The target is an AraC-like DNA-binding protein from Roseiarcus fermentans.

Target sequence: MFALADKPMHVVIAAMHAQPERKWTLEALARIAGMSRSSFAVRFKRTVGEPAMDYLTRWRMIVASDRLANRGMPIAVVAPLVGYESEGAFGAAFKRVMGYSPKQFERAAAG

Starting nanobody, numbered sequentially along the chain: QVQLQESGGGLVQTGGSLRLSCKASGRTFSDLTMAWSRQAPGKQREFVASIFYIGDITYYSGSVKGRFTVSRDNAKETVYLQMNDLKPEDSAVYYCAADRGFVPPFDFDKYKYWGRGTQVTVSS

The two are predicted to dock like this:
């Protein structure tokens, strides 16, 4: 894990991994880390290598891809499980991160 | 930078099993997403399987799903490909690939680090 040596970042990452559906904000994550918002943002990017909210989006899409491809869950069920109320917003984020729309990804995985 | 070394290839009969290993060195292994690809003579390289740097999340091409299992051992800095119920069409050079953090599944050409490959030959 990127942040194993950095205890506060490890705790934040564990929280995001456990609840990808939760409406996380930089403020909420910073509170978990015991820091100001600005200090947290700098430290997370330095330690993990990308902004915290980008990391969360990628994690959500990794989880979503598993649910779609490996567990056969429909898109309408998966989107809210990873924190998206809109299938359109989910689809756009999924395509940007994964390189395929959710439907294209399901077909590639079934292939 | 990362150096990858595959091993475990060989000759096996149809229906047999083989386990490939890929030892990684250089960069922190737990940060690496790992993949297997293969290339048969005269064919394009194709995706086989991948395992994300986080958890048990894995992906397989349709041609190997249910027969192959990818796994990792972070303590040994090694990724494995367990190949069961092998068929002649599985004969290929198998390559290990890695990159830091997230790599979209099935985009195996985007991986930065590659091994030299190990030959798997499945006889009829």
């Amino acid at each position: 894990m990127f942040a194993l040596a950095d205890k506060p970042m490890h705790v934040v990452i564990a929280a995001m991994h456990a609840q990808p559906e939760r409406k996380w904000t930089l403020e909420a994550l910073a509170r978990i880390a015991g820091m100001s918002r600005s200090s947290f943002a700098v430290r997370f990017k330095r330690t993990v290598g990308e902004p915290a909210m980008d990391y969360l989006t990628r994690w959500r899409m990794i989880v979503a891809s598993d649910r779609l491809a490996n567990r056969g869950m429909p898109i309408a069920v998966v989107a809210p499980l990873v924190g998206y109320e809109s299938e359109g917003a989910f689809g756009a984020a999924f395509k940007r991160v994964m390189g395929y729309s959710p439907k294209q990804f399901e077909r590639a995985a079934a292939g | 930078q990362v150096q990858l070394q595959e091993s475990g290839g060989g000759l096996v009969q149809t229906g047999g099993s083989l386990r490939l290993s890929c030892k990684a060195s250089g960069r922190t292994f737990s940060d690496l997403t790992m993949a297997w690809s293969r290339q048969a003579p005269g064919k394009q390289r194709e995706f086989v399987a991948s395992i994300f740097y986080i958890g048990d999340i894995t992906y397989y091409s349709g041609s190997v799903k249910g027969r192959f299992t990818v796994s990792r051992d972070n303590a040994k800095e090694t990724v494995y490909l367990q190949m069961n119920d092998l068929k002649p069409e599985d004969s290929a050079v198998y390559y290990c690939a890695a990159d830091r953090g997230f790599v979209p599944p099935f985009d195996f050409d985007k991986y930065k680090y590659w091994g030299r490959g190990t030959q798997v030959t499945v006889s009829s």

All structures and outcomes here are computed predictions, and none comes from an experiment.

Round 1 makes G55E in CDR2, where the glycine has no lasting contact with the target. In simulations of the complex, the variant is predicted to bind about as favorably as the starting design, which remains the running best. The glutamate rests against target W59, but binder I57 loses target I62 and binder F102 loses target V97, so gain and losses may cancel.

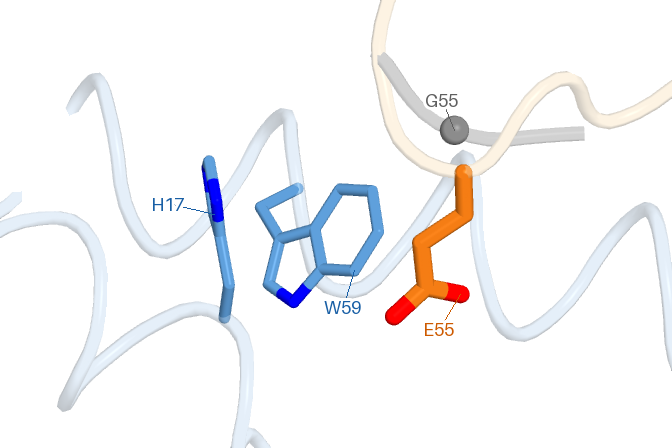
G55E beside target H17 and W59, with the old side chain in gray, the new one in orange and target residues in blue. Each close-up shows one of several predicted models, with close polar atoms joined by dashes; the description keeps to bonds found in a majority of the models.

Round 2 makes F52Q in CDR2, replacing a ring that lies against target I62. F52Q is predicted to be favorable for binding and is carried forward. The glutamine keeps the I62 contact. Target Y55 gains a hydrogen bond from binder Y53 and packing from binder F102, which gives up target V97, and binder S30 adds a backbone hydrogen bond with target M1. A slimmer, more flexible side chain may let its neighbors settle more closely onto the target.

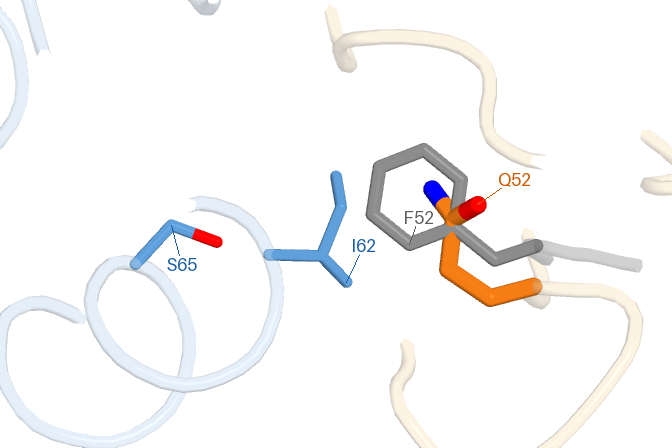
F52Q with target I62 and S65.

Round 3 makes F106Y in CDR3, where the phenylalanine sits against target F105, A108 and A109. In terms of predicted binding, F106Y makes the binder far inferior to the running best. The variant cannot be placed reliably on the target. The only addition is a hydroxyl, which suggests that this nonpolar patch has little room for a larger, more polar ring.

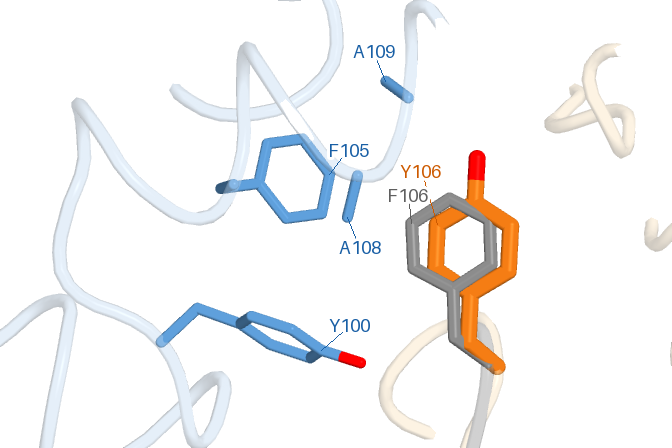
F106Y laid onto the earlier design's pose, with target Y100, F105, A108 and A109.

Round 4 makes P105L in CDR3, at a proline touching target M98 and F105. The P105L variant is predicted to bind less favorably than the running best. Leucine keeps target F105 and trades M98 for S65, while binder S30 and D31 lose their hydrogen bonds to the backbone of target M1 and F2. The bulkier side chain may nudge the binder enough to loosen CDR1.

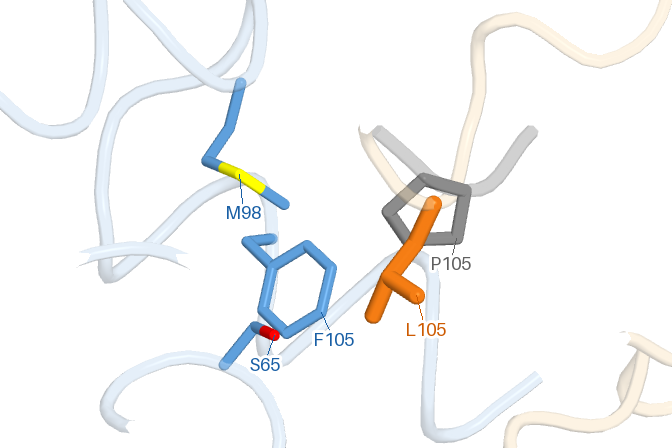
P105L among target S65, M98 and F105.

Round 5 makes D31N in CDR1, where the aspartate leans on target F2 and hydrogen-bonds to its backbone. D31N is computed to be unfavorable for binding. The asparagine only grazes target M1, and the pose shifts. Binder Y53 and I54 take over target I62 from Q52, Y53 leaves target F2, and binder S30 loses a backbone bond with target M1. The carboxylate probably helps hold the start of the target chain in place.

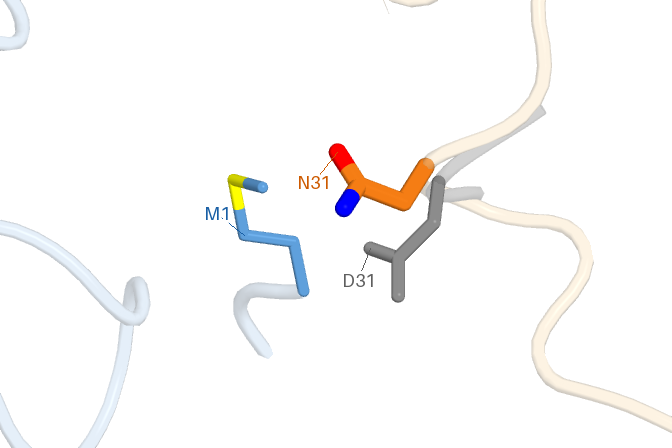
D31N near target M1, with the old binder laid onto the new pose.

Round 6 makes Y53D in CDR2, removing a tyrosine that contacts target F2 and hydrogen-bonds to target Y55. For binding the target, Y53D is expected to leave the binder roughly on par with the running best, and it is not kept. The aspartate forms a salt bridge with target R58. In a shifted pose, binder I54 reaches target Y55 and I62, but CDR1 loses hydrogen bonds to target M1 and F2. The new contacts plausibly just offset the old.

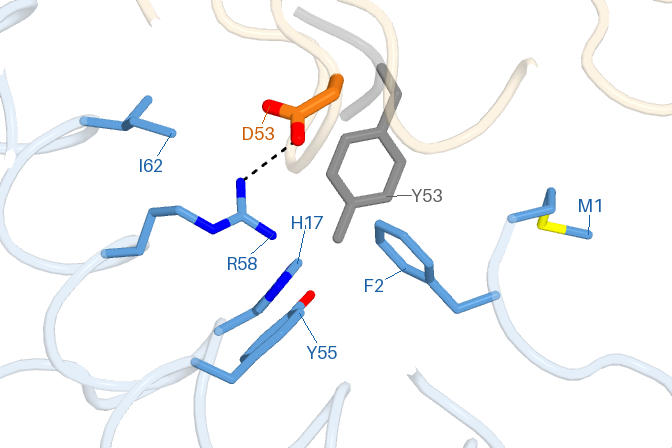
Y53D with target M1, F2, Y55, R58 and I62.

Round 7 makes I57H in CDR2, where the isoleucine nestles against target W59, I62 and D66. In simulations of the complex, the I57H variant is predicted to bind far less favorably than the running best. No dependable pose emerges. A flat, polar imidazole is probably a poor substitute for a branched hydrocarbon on this largely nonpolar stretch of helix.

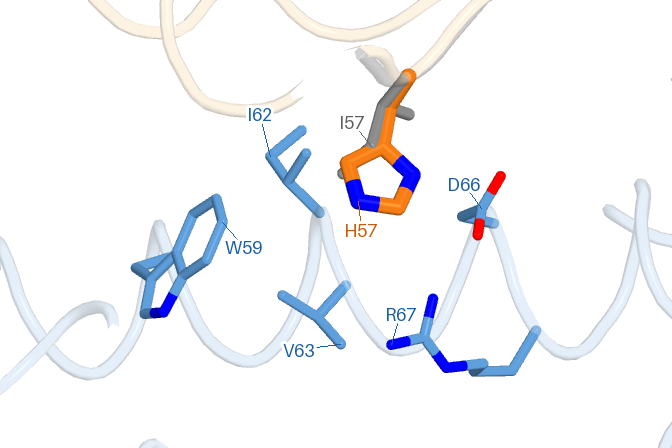
I57H laid onto the earlier design's pose, beside target W59, I62, V63 and D66.

Round 8 makes Y59M in CDR2, where the tyrosine touches target S65 and F105 and hydrogen-bonds to that serine. Y59M is predicted to be strongly favorable for binding and joins F52Q in the running best. Methionine fits against target S65, A69 and F105. The hydrogen bond to the serine goes, as does one from binder K65 to the backbone of target A109. A flexible nonpolar chain seems to fill this space well enough to outweigh both losses.

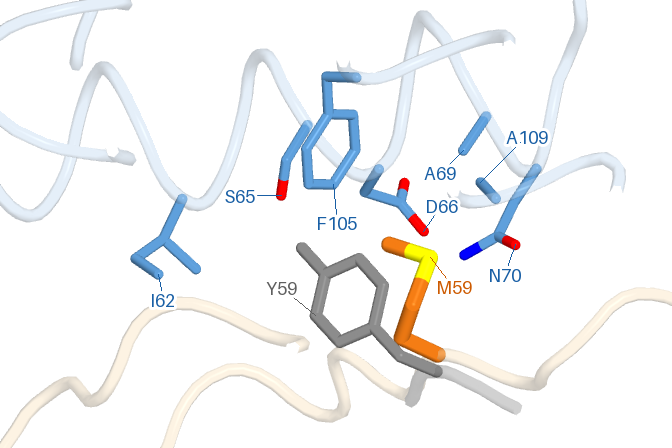
Y59M with target S65, A69, F105 and A109.

Round 9 makes F102W in CDR3, at a ring lying against target Y55, R58, W59 and I62. In terms of modelled binding, F102W makes the binder far inferior to the running best. The variant has no trustworthy placement from which to read contacts. The indole is likely too large for the space these helix residues leave.

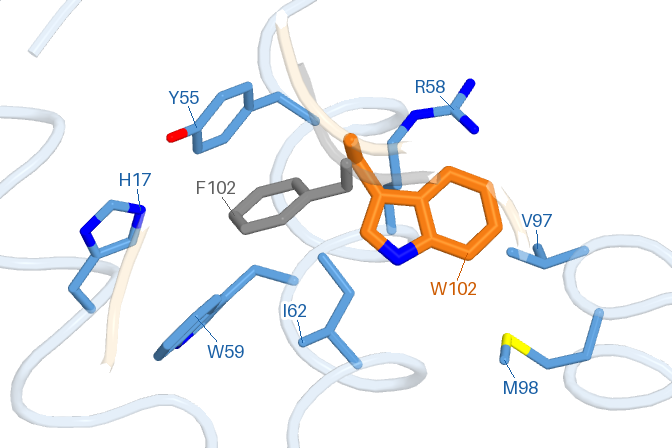
F102W among target Y55, R58, W59 and I62.

Round 10 makes I57E, at the CDR2 isoleucine that now touches target W59, I62, V63 and D66. The I57E variant is predicted to bind far less favorably than the running best, and its position on the target is uncertain. Glutamate would put a negative charge beside target D66 and against hydrophobic side chains. Together with I57H, this suggests that the site needs nonpolar packing.

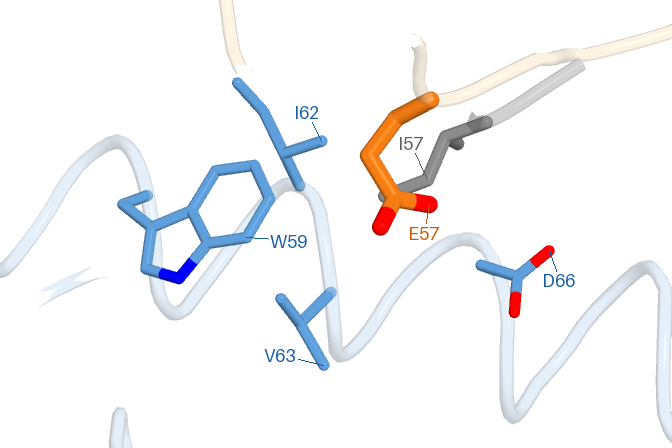
I57E beside target W59, I62, V63 and D66.

Round 11 makes F106W in CDR3, where the phenylalanine meets target Y100, F105, A108 and A109. F106W is computed to be strongly unfavorable for binding. Tryptophan touches the same residues, so the contacts do not explain the drop. As with tyrosine, a larger ring carrying a polar group may simply fit less well.

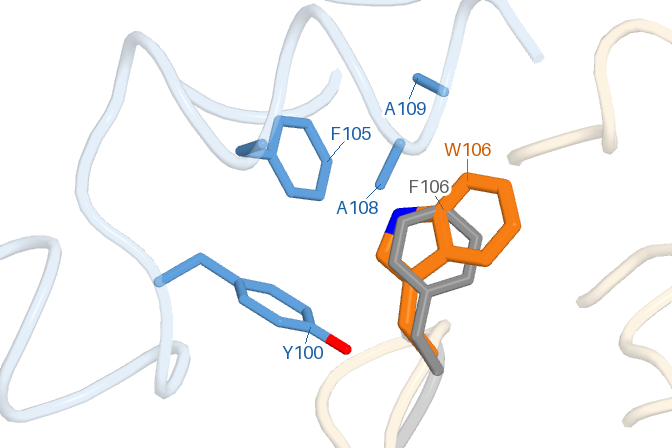
F106W with target Y100, F105, A108 and A109.

Round 12 makes Y53D again, now with M59 in the binder; the tyrosine still contacts target F2 and hydrogen-bonds to target Y55. For binding the target, Y53D is expected to leave the binder far inferior to the running best. The salt bridge to target R58 returns. Binder I54 moves from target M1 to W59 and I62, and binder F102 gains target M98, but binder D31 loses target F2 and binder I57 loses target V63. These exchanges do not clearly account for the contrast with round 6, though the cost of an edit evidently can depend on the rest of the binder.

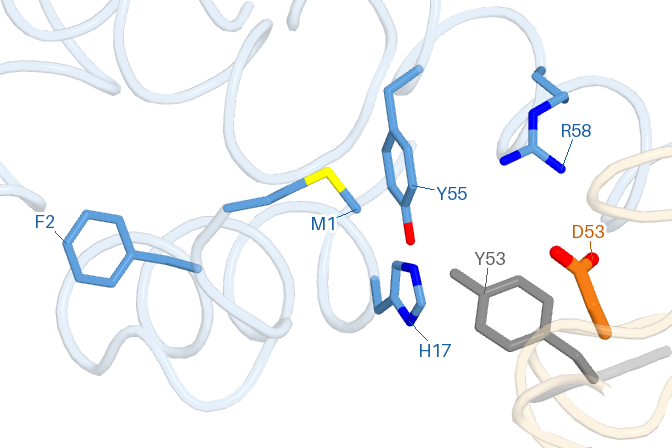
Y53D with target M1, F2, H17, Y55 and R58.

Round 13 makes F102Y, adding a hydroxyl to the CDR3 ring that rests on target Y55, R58, W59 and I62. In simulations of the complex, the F102Y variant is predicted to bind far less favorably than the running best. It finds no convincing pose. The hydroxyl may be crowded or buried without a partner, and the tryptophan result likewise points to a site closely matched to phenylalanine.

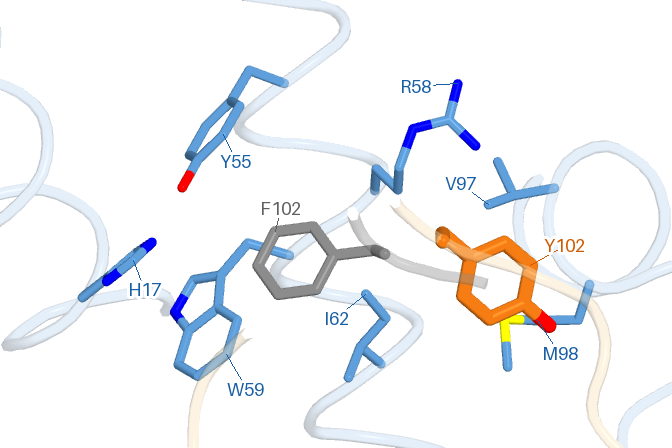
F102Y among target Y55, R58, W59 and I62.

Round 14 makes P104L in CDR3, where the proline touches target M98. P104L is predicted to be unfavorable for binding. Leucine keeps that contact and adds target V97, so lost packing is not an evident cause. Proline restricts the backbone, and its value here may lie in shaping the loop between binder F102 and F106.

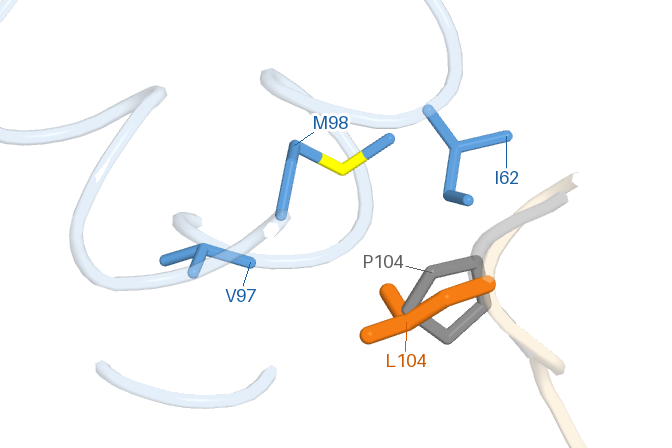
P104L near target I62, V97 and M98.

Round 15 makes V103M in CDR3, at a valine that only brushes target I62. In terms of computed binding, V103M puts the binder about on par with the running best, and valine stays. Methionine makes the same glancing contact. This side chain probably lies too far outside the interface for extra length to matter.

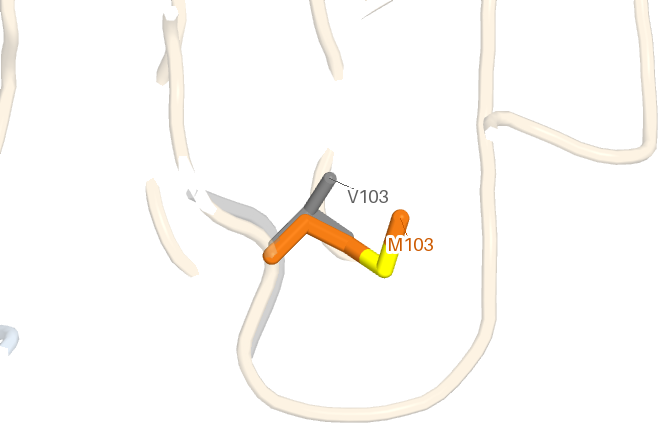
V103M, with no target residue close enough to be drawn.

Round 16 makes G55N, at the CDR2 glycine that now lightly touches target W59. The G55N variant is computed to bind far less favorably than the running best. With no reliable pose, contacts offer no explanation. Glutamate is tolerated in round 1, so a simple lack of room is doubtful. The cause could be specific to asparagine, or the loop may sit differently after F52Q and Y59M.

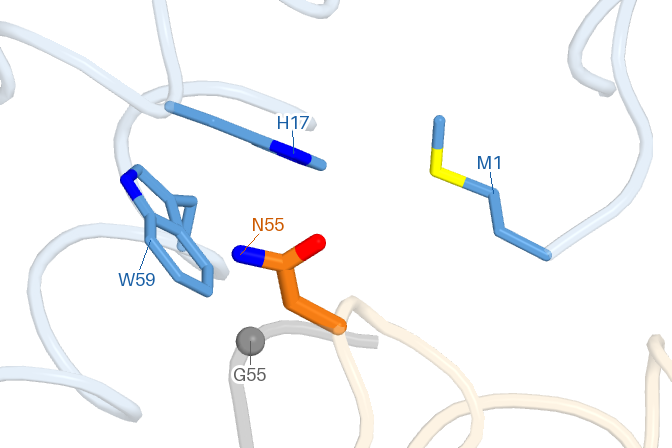
G55N beside target M1, H17 and W59.

Round 17 makes R100D in CDR3, where the arginine lies against target F2. R100D is expected to be unfavorable for binding. The aspartate makes no persistent contact with the target, although binder D31 picks up target M1. The new side chain is probably too short to reach the phenylalanine, and the reversed charge may also contribute.

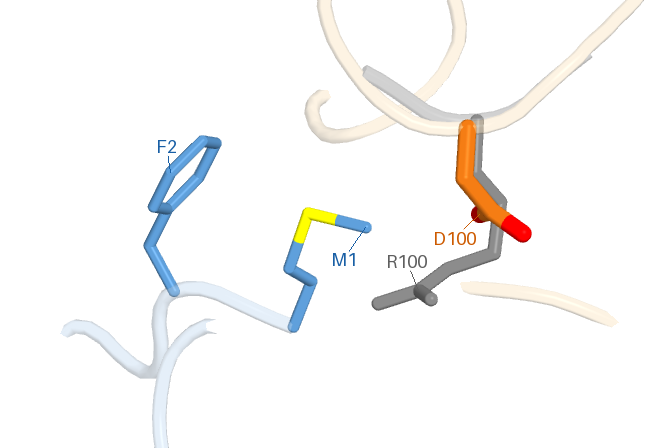
R100D with target M1 and F2.

Round 18 makes Y53N, at the CDR2 tyrosine that spans target F2 and Y55. In terms of predicted binding, Y53N makes the binder far inferior to the running best. The variant settles into no clear position on the target. Asparagine lacks both the ring's reach and the charge that lets aspartate pair with target R58, so it likely gives up the tyrosine's contacts for little in return.

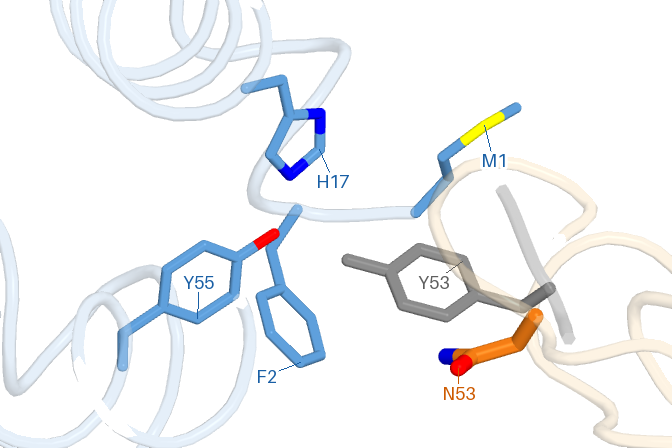
Y53N with target M1, F2, H17 and Y55.

Round 19 makes P105A, at the CDR3 proline resting on target M98 and F105. In simulations of the complex, the P105A variant is predicted to bind about as favorably as the running best, and proline stays. Alanine retains only target F105. Since leucine also loses target M98 but fares worse, small size seems to matter more here than that contact or the proline ring.

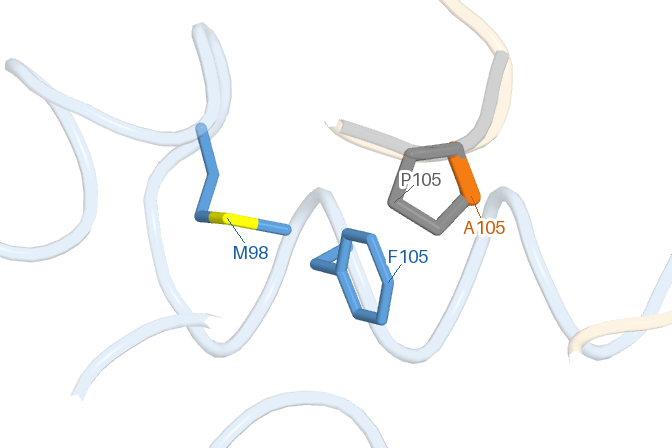
P105A beside target M98 and F105.

The best design overall carries F52Q and Y59M. It is predicted to bind far better than the starting nanobody, and its interface is modelled with confidence.

Final sequence: QVQLQESGGGLVQTGGSLRLSCKASGRTFSDLTMAWSRQAPGKQREFVASIQYIGDITMYSGSVKGRFTVSRDNAKETVYLQMNDLKPEDSAVYYCAADRGFVPPFDFDKYKYWGRGTQVTVSS

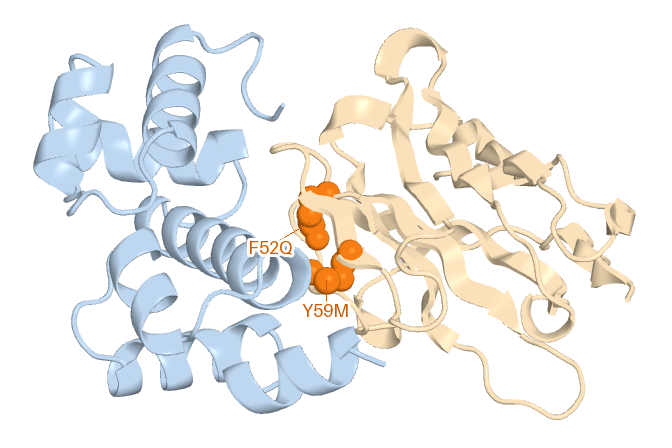
The whole final complex, with the target in pale blue, the binder in pale orange and the F52Q and Y59M side chains as orange spheres.

The predictions favor a binder that covers this target's helices with closely fitted, mostly nonpolar side chains from CDR2 and CDR3. In CDR3, they favor phenylalanine at 102, against target Y55, R58, W59 and I62, and at 106, against target Y100, F105, A108 and A109. Between those rings, proline is preferred to leucine at 104, a small residue suits 105, and 103 accepts valine or methionine.

In CDR2, they favor isoleucine at 57 on target W59, I62, V63 and D66, flexible methionine at 59 against target S65, A69 and F105, and glutamine over phenylalanine at 52. Binder D31, Y53 and R100 gather around target F2, with the tyrosine also hydrogen-bonding to target Y55, and all three are best retained.

The predictions argue against larger or hydroxylated rings at binder positions 102 and 106, polar or charged residues at 57, leucine at either CDR3 proline, asparagine at 31 or 55, aspartate at 100 and, once M59 is present, short polar side chains at 53. Across this interface, they appear to reward side chains of matching size and shape more than an added contact or salt bridge.